Supplementary Note: Side-chain replacements in a three-helix minibinder for a class I SAM-dependent methyltransferase

The target is a class I SAM-dependent methyltransferase from an unclassified *Moorena*.

Target sequence: MSQQKSEDFMNLEEFRNRYSDASETLFKDGIEYSVLGNETQDEYDLLADYYDVFMREEFGWYPEYIIPIIRKFVFPHQLILDAGVGTGLIGQELARYNYKRLWGIDISTQMLEKAKTDGNYECLNWADLYKPLAFEDNFFDAIISIGVLIHVNHPQLLREFLRVTKRGGHIILANRIDRFRAFGFMDEAEKMTNEGLWKSLYHNIKNYCTNMTEYINTPDLHYTEDVYQVLE

Starting binder sequence: MTKQDIIEFLDGQLEELEKLKPLVPKKQYRVMRKALIRMMSQELEPVLAMADELSDEEYDRKLEIAMKIIVRFLNFLKRVVAKQQ

Every structure and every outcome described here is computed; none of these binders has been made or tested, so all effects on binding are predictions.

The first mutant, L14M/L48A/R79V, is built on the starting design, which serves as the reference. It is predicted to bind worse, and the reference is kept. On the binder's second helix, Leu48 lies against the target's Met10, Leu12 and Phe15, whereas Ala48 reaches only the target's Phe9. On helix 3, Arg79 forms a salt bridge with the target's Glu58 that Val79 cannot form. Met14, on helix 1, still touches the target's Tyr19. Lost nonpolar bulk and lost charge pairing would both fit the result, and this mutant cannot separate them.

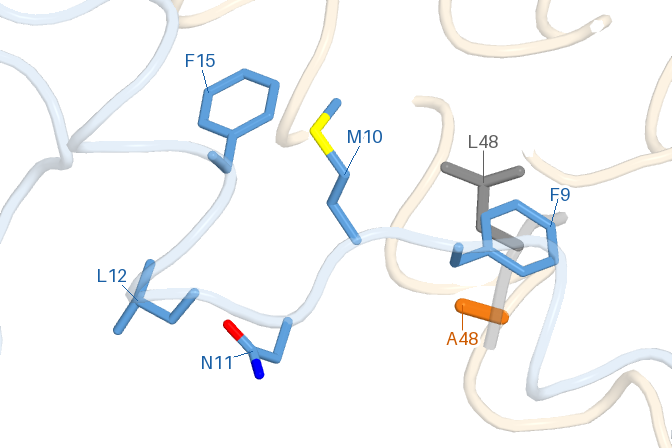
Close-up of L48A, with the old side chain in gray, the new one in orange and the target's Phe9, Met10, Asn11, Leu12 and Phe15 in blue. Each close-up shows one of several predicted models, with close polar atoms joined by dashes; some don't hold up in repeat predictions, and the text doesn't count them.

The mutant A35M/I37L/A51E changes three helix 2 positions. By the model it is less likely to bind than the reference, which stays in place. Met35 reaches the target's Leu47, Tyr50 and Tyr51, where Ala35 only grazes Leu47. Leu37 settles against the target's Tyr19, and Glu51 exchanges Ala51's contact with the target's Lys5 for one with Phe9. Elsewhere, the binder's Met39 loses the target's Tyr51 and its Leu77 loses Tyr50. The new side chains gain contacts of their own, so crowding by the larger groups is only a possible explanation.

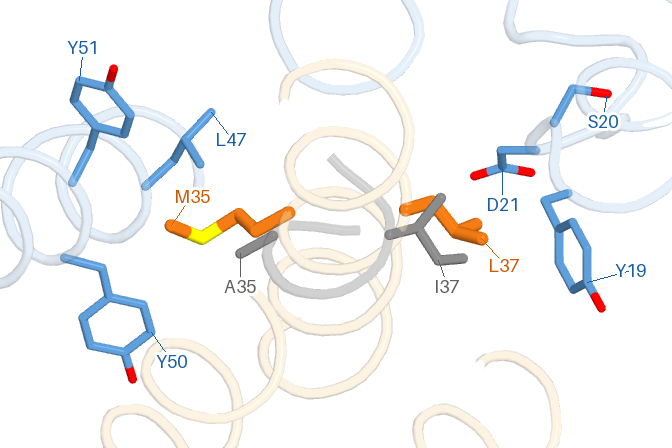
Close-up of A35M and I37L beside the target's Tyr19, Ser20, Asp21, Leu47, Tyr50 and Tyr51.

Next is K3S/M40L/Y59A, which comes out far behind the reference in the prediction and is not carried forward. Lys3, on helix 1, uses its side chain to hydrogen-bond the backbone of the target's Glu7 and to form a salt bridge with Glu14, while also touching Phe9 and Met10. Ser3 keeps a hydrogen bond to Glu14 and contact with Met10, but loses the rest of these side-chain contacts. On helix 3, Ala59 loses Tyr59's contacts with the target's Lys5 and Phe9. Leu40, like Met40, only skims the target's Phe15. The smaller side chains at 3 and 59 probably leave too little contact, though their shares are unknown.

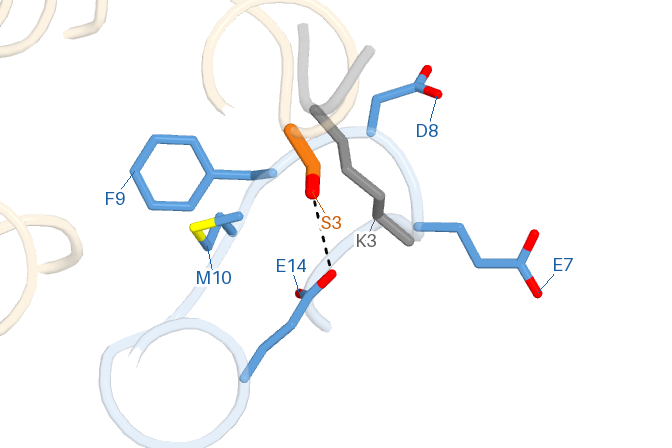
Close-up of K3S with the target's Glu7, Asp8, Phe9, Met10 and Glu14.

In K3F/Q28V/R30Q, the first replacement is on helix 1 and the others are on helix 2. Predicted affinity is lower, and the reference is unchanged. Phe3 touches only the target's Glu14, without Lys3's salt bridge or its hydrogen bonds to Glu7 and Asp8. Val28 gives up Gln28's hydrogen bond to the target's Tyr50, and Gln30 loses Arg30's salt bridge with the target's Glu43. Removing two positive charges that face acidic target residues plausibly contributes.

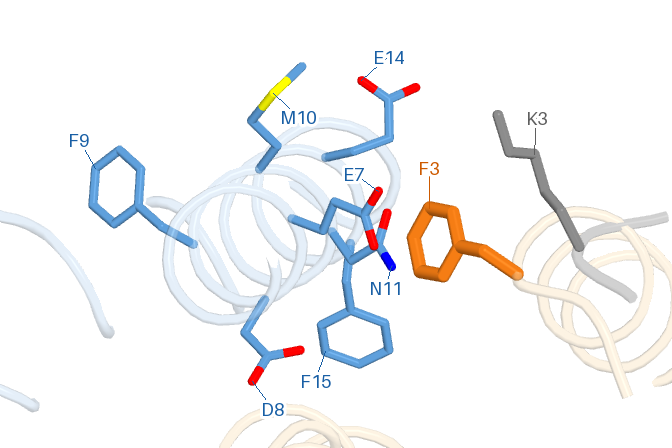
Close-up of K3F with the target's Glu7, Asp8, Phe9, Met10, Asn11, Glu14 and Phe15.

The mutant S41Y/Q42K/D52P also alters helix 2, and its predicted effect is negative, so the reference remains. Tyr41 gains contacts with the target's Phe15, Arg16 and Tyr19, and its side chain hydrogen-bonds the backbones of Arg16 and Tyr19. Lys42 keeps Gln42's hydrogen bond to the target's Tyr51 but sits close to Arg176. Pro52 loses Asp52's hydrogen bond to the backbone of the target's Lys5. Repulsion between Lys42 and Arg176 may outweigh some of the gains.

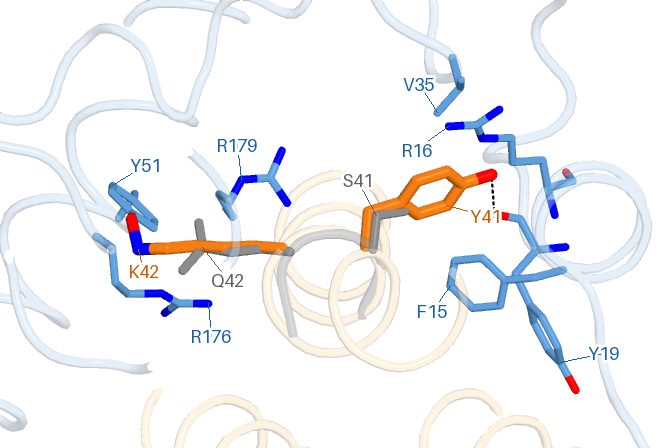
Close-up of S41Y and Q42K with the target's Phe15, Arg16, Tyr19, Val35, Tyr51, Arg176 and Arg179.

With I7L/Q28R/L48I, the model again expects weaker binding than the reference, which is retained. Leu7, on helix 1, keeps the target's Met10 and Arg18 and adds Tyr19; Ile48, on helix 2, keeps Met10, Leu12 and Phe15 and adds Asn11. Arg28, however, merely brushes the target's Leu46 and Tyr50, losing Gln28's hydrogen bond to Tyr50. The binder's Arg38 also loses its salt bridge with the target's Glu39. These lost polar pairings may matter more than the preserved nonpolar contacts.

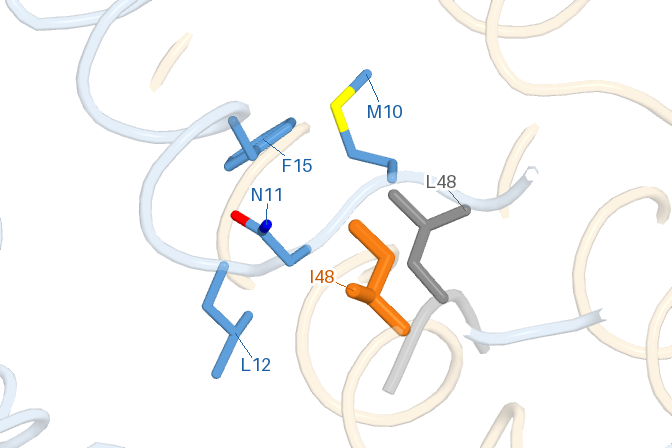
Close-up of L48I with the target's Met10, Asn11, Leu12 and Phe15.

The conservative mutant E43D/K68R/F76Y is predicted to bind worse, leaving the reference as it was. Asp43, on helix 2, keeps Glu43's salt bridge with the target's Arg176 and adds one with Arg179. On helix 3, Arg68 forms a salt bridge with the target's Glu214, which Lys68 only touches, and Tyr76 keeps Phe76's neighbors, the target's Tyr50, Val53 and Phe54. The contacts therefore do not explain the decline. One possibility is the cost of placing a hydroxyl in a largely nonpolar setting.

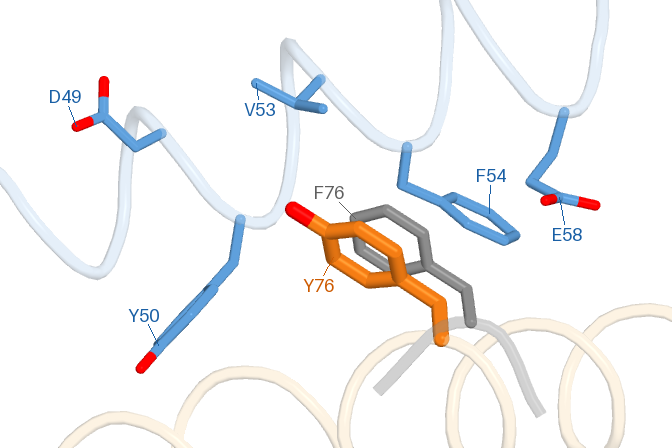
Close-up of F76Y with the target's Asp49, Tyr50, Val53, Phe54 and Glu58.

K34N/E53G/L77V falls far below the reference in predicted affinity and is set aside. On helix 2, Asn34 hardly meets the target's Glu39, which Lys34 touches firmly, and neither Glu53 nor Gly53 has a steady target contact. Val77, on helix 3, still touches the target's Tyr50. The binder's Arg38 loses both its salt bridge with Glu39 and its contact with Leu47. Glycine tends to loosen helices, which might contribute, but the contacts do not fully account for so large a drop.

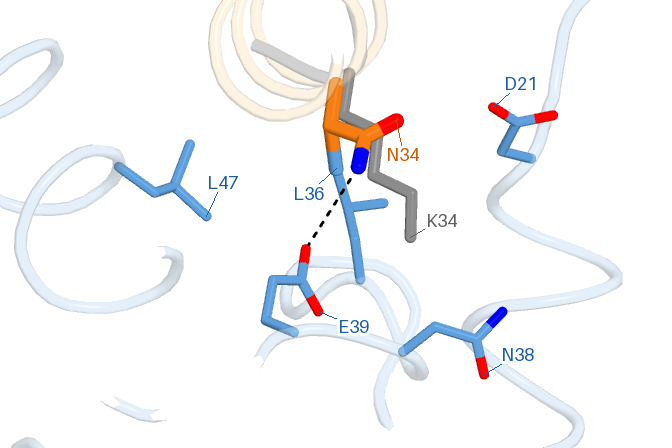
Close-up of K34N with the target's Asp21, Leu36, Asn38, Glu39 and Leu47.

In L10M/D11E/L48D, two helix 1 replacements accompany one on helix 2. The mutant is much less likely to bind, by the model, and the reference stands. Met10 keeps the target's Phe15 but loses Tyr19, while Glu11 preserves Asp11's hydrogen bond to Tyr19. Asp48 scarcely meets the target's Leu12 and loses Met10 and Phe15. The binder's pose also shifts, costing Lys3 its bonds to the target's Glu7, Asp8 and Glu14. A negative charge is likely to be a poor substitute for leucine in this nonpolar patch.

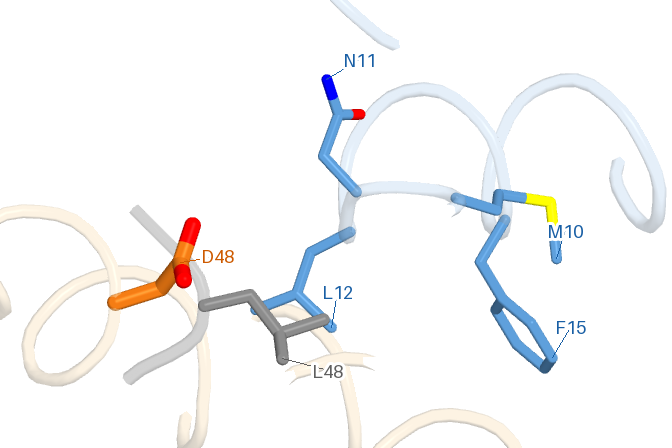
Close-up of L48D with the target's Met10, Asn11, Leu12 and Phe15.

The mutant L10A/R30P/E45K comes out behind in the prediction, and the reference does not change. Ala10, on helix 1, retains the target's Tyr19 but loses Phe15. On helix 2, Pro30 loses Arg30's salt bridge with the target's Glu43. Lys45 still touches the target's Leu12 and Phe15 and gains a salt bridge with Glu32, but it replaces Glu45's salt bridge with Arg16 by a like charge nearby. That charge reversal is one plausible reason among the three changes.

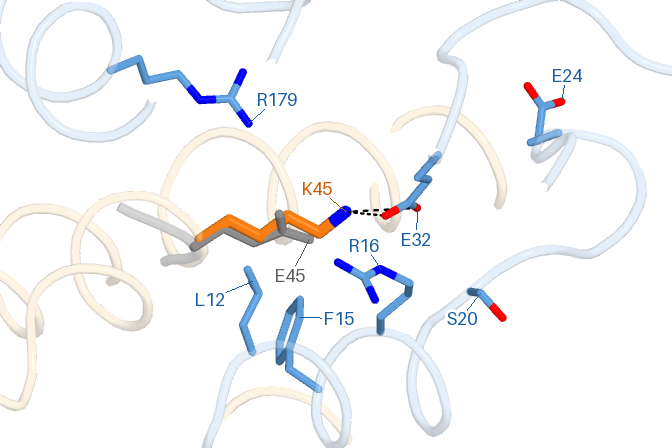
Close-up of E45K with the target's Leu12, Phe15, Arg16, Ser20, Glu24, Glu32 and Arg179.

I6V/Q42F/D56N is predicted to bind better than the reference; all three replacements are carried forward, and this mutant becomes the reference. Val6, on helix 1, keeps Ile6's contact with the target's Met10. On helix 2, Phe42 gives up Gln42's hydrogen bond to the target's Tyr51 but spreads over Ile150, His151, Arg176 and Arg179. On helix 3, Asn56 trades Asp56's salt bridge with the target's Lys5 for a hydrogen bond and also touches Phe9. The broader nonpolar surface of Phe42 is a plausible source of the gain, although the replacements are not tested apart.

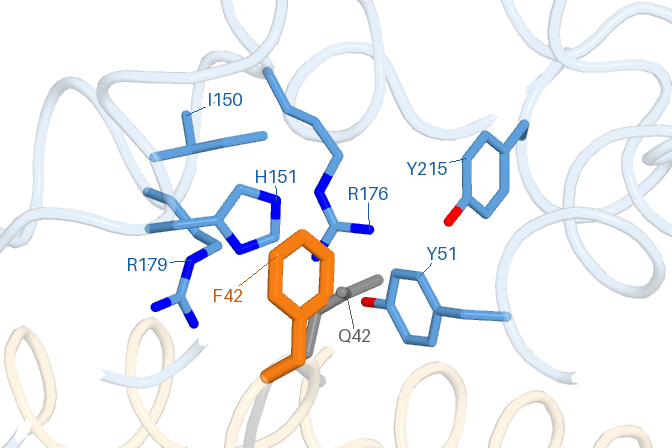
Close-up of Q42F with the target's Tyr51, Ile150, His151, Arg176, Arg179 and Tyr215.

Built on that new reference, T2N/R38T/I69Y has lower predicted affinity and is not adopted. Asn2, before helix 1, grazes the target's Asp8 just as Thr2 does. On helix 2, Thr38 touches the target's Val35 but loses Arg38's salt bridge with Glu39 and contact with Leu47. Tyr69, on helix 3, keeps the target's Phe59 and exchanges Tyr215 for Phe54. Threonine's lack of charge may hurt at position 38, even though the binder's Lys34 now pairs with Glu39.

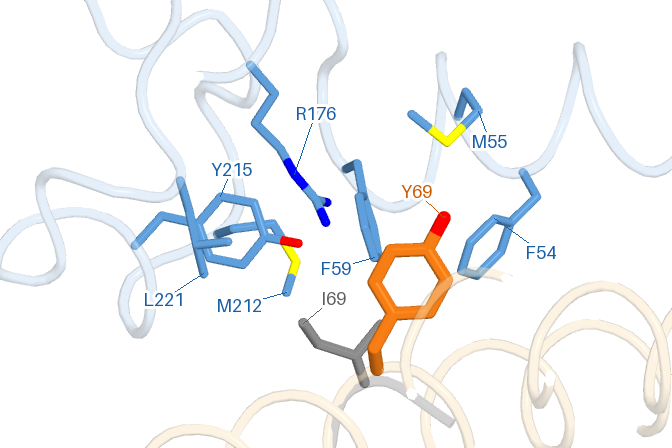
Close-up of I69Y with the target's Phe54, Met55, Phe59, Arg176, Met212, Tyr215 and Leu221.

For E43Y/E45L/R72S, the predicted effect is negative, and the reference is kept. On helix 2, Tyr43 replaces Glu43's salt bridge with the target's Arg176 by a hydrogen bond to Tyr215. Leu45 keeps the target's Phe15 but loses Leu12 and the salt bridge with Arg16. On helix 3, Ser72 touches the target's Phe54 but loses Arg72's salt bridge with Glu214. The removal of three charge pairs together fits the decline without showing which matters most.

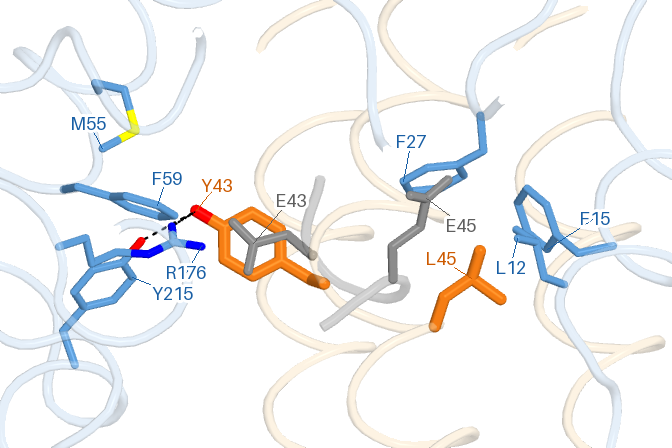
Close-up of E43Y and E45L with the target's Leu12, Phe15, Phe27, Met55, Phe59, Arg176 and Tyr215.

R38E/S41V/F42H, all on helix 2, is predicted to bind far worse than the reference, which is unchanged. Glu38 loses Arg38's salt bridge with the target's Glu39 and hardly meets Leu47. Val41 keeps Ser41's contact with the target's Phe15. His42 gains a side-chain hydrogen bond to the target's Arg179 and still touches Ile150, but loses His151 and Arg176. Putting a negative charge where the target offers Glu39 is a likely handicap, with the smaller ring at 42 a possible second one.

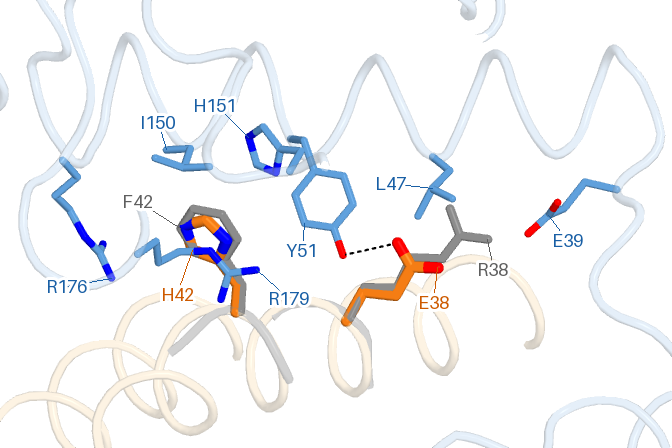
Close-up of R38E and F42H with the target's Glu39, Leu47, Tyr51, Ile150, His151, Arg176 and Arg179.

The mutant D52N/K62R/I69A comes out ahead in the prediction; its replacements are kept, and it becomes the reference. Asn52, on helix 2, retains Asp52's contact with the target's Gln4 and its side-chain hydrogen bond to the backbone of Lys5, but loses a backbone-to-backbone bond with Gln3. On helix 3, Arg62 keeps Lys62's salt bridge with the target's Asp220 and adds contact with Thr218. Ala69 only grazes the target's Phe54 and Phe59, losing Tyr215. Arginine's longer reach may help, but the contacts do not settle which replacement is responsible.

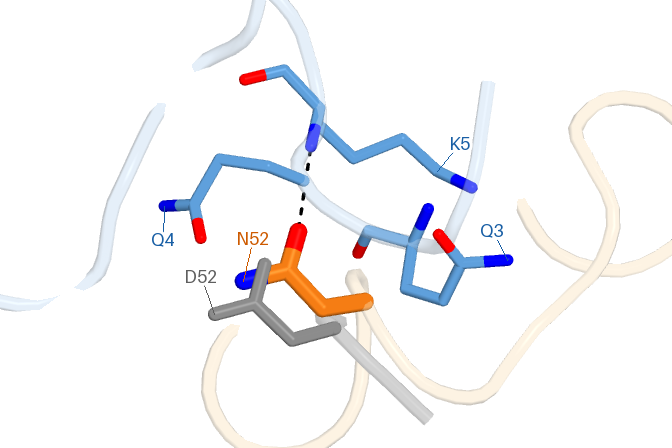
Close-up of D52N with the target's Gln3, Gln4 and Lys5.

L10R/L14K/A35H is less likely to bind than this reference, by the model, and is not carried forward. On helix 1, Arg10 leaves the target's Phe15 and Tyr19 for Phe27 and the backbone of Leu26, while Lys14 loses Tyr19 and lies only loosely near Asp29. On helix 2, His35 touches the target's Leu47 and Tyr51 but loses the hydrogen bond from Ala35's backbone to Tyr51. The pose shifts, and Lys3 loses its salt bridge with the target's Glu14. Charged side chains probably suit the surface around Phe15 and Tyr19 poorly.

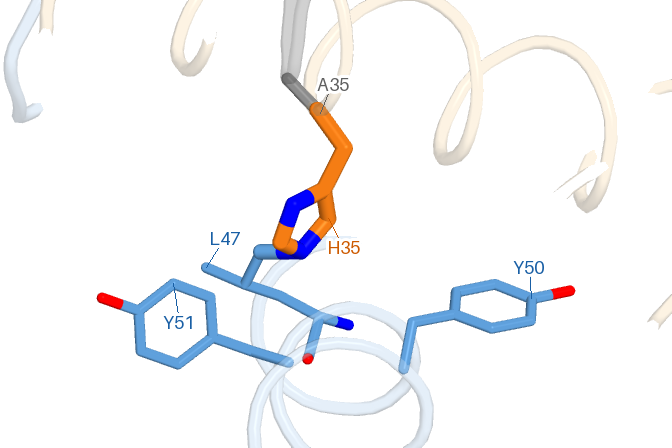
Close-up of A35H with the target's Leu47, Tyr50 and Tyr51.

The overall best design is therefore the one carrying I6V/Q42F/D56N and D52N/K62R/I69A, which is predicted to bind better than the starting design.

Final binder sequence: MTKQDVIEFLDGQLEELEKLKPLVPKKQYRVMRKALIRMMSFELEPVLAMANELSNEEYDRRLEIAMKAIVRFLNFLKRVVAKQQ

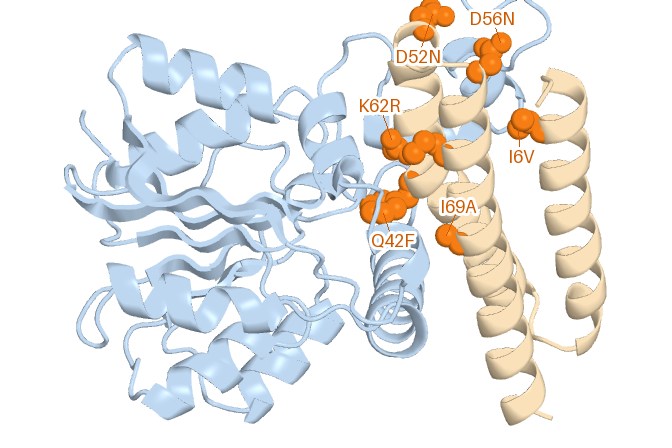
The whole final complex, with the target in pale blue, the binder in pale orange and the side chains that differ from the start shown as orange spheres.

Taken together, the predictions favor a binder that matches both the nonpolar patches and the charges of this target. On the binder, Leu10, Leu14 and Leu48 face the target's Met10, Leu12, Phe15 and Tyr19. Nonpolar side chains of leucine's size look most suitable there: smaller, charged and even similar nonpolar replacements all occur in mutants that fall behind, always alongside other changes. At position 42, the predictions favor phenylalanine over glutamine, lysine or histidine, with the same reservation.

Charge needs to be complementary. Lys3, Arg30 and Arg38 answer the target's Glu14, Glu43 and Glu39, while Glu43 and Glu45 answer its Arg176 and Arg16. Replacements that remove or reverse these charges appear only in losing mutants, but E43D keeps its pairing and still loses, so a salt bridge alone is no guarantee. Gln28 seems worth keeping for its hydrogen bond to the target's Tyr50.

Asparagine at 52 and 56 and arginine at 62 are compatible with improvement, as is a small alanine at 69, though none is tested alone. The changes to avoid first are negative charge at 38 or 48, positive charge at 42 or 45, and larger side chains at 35.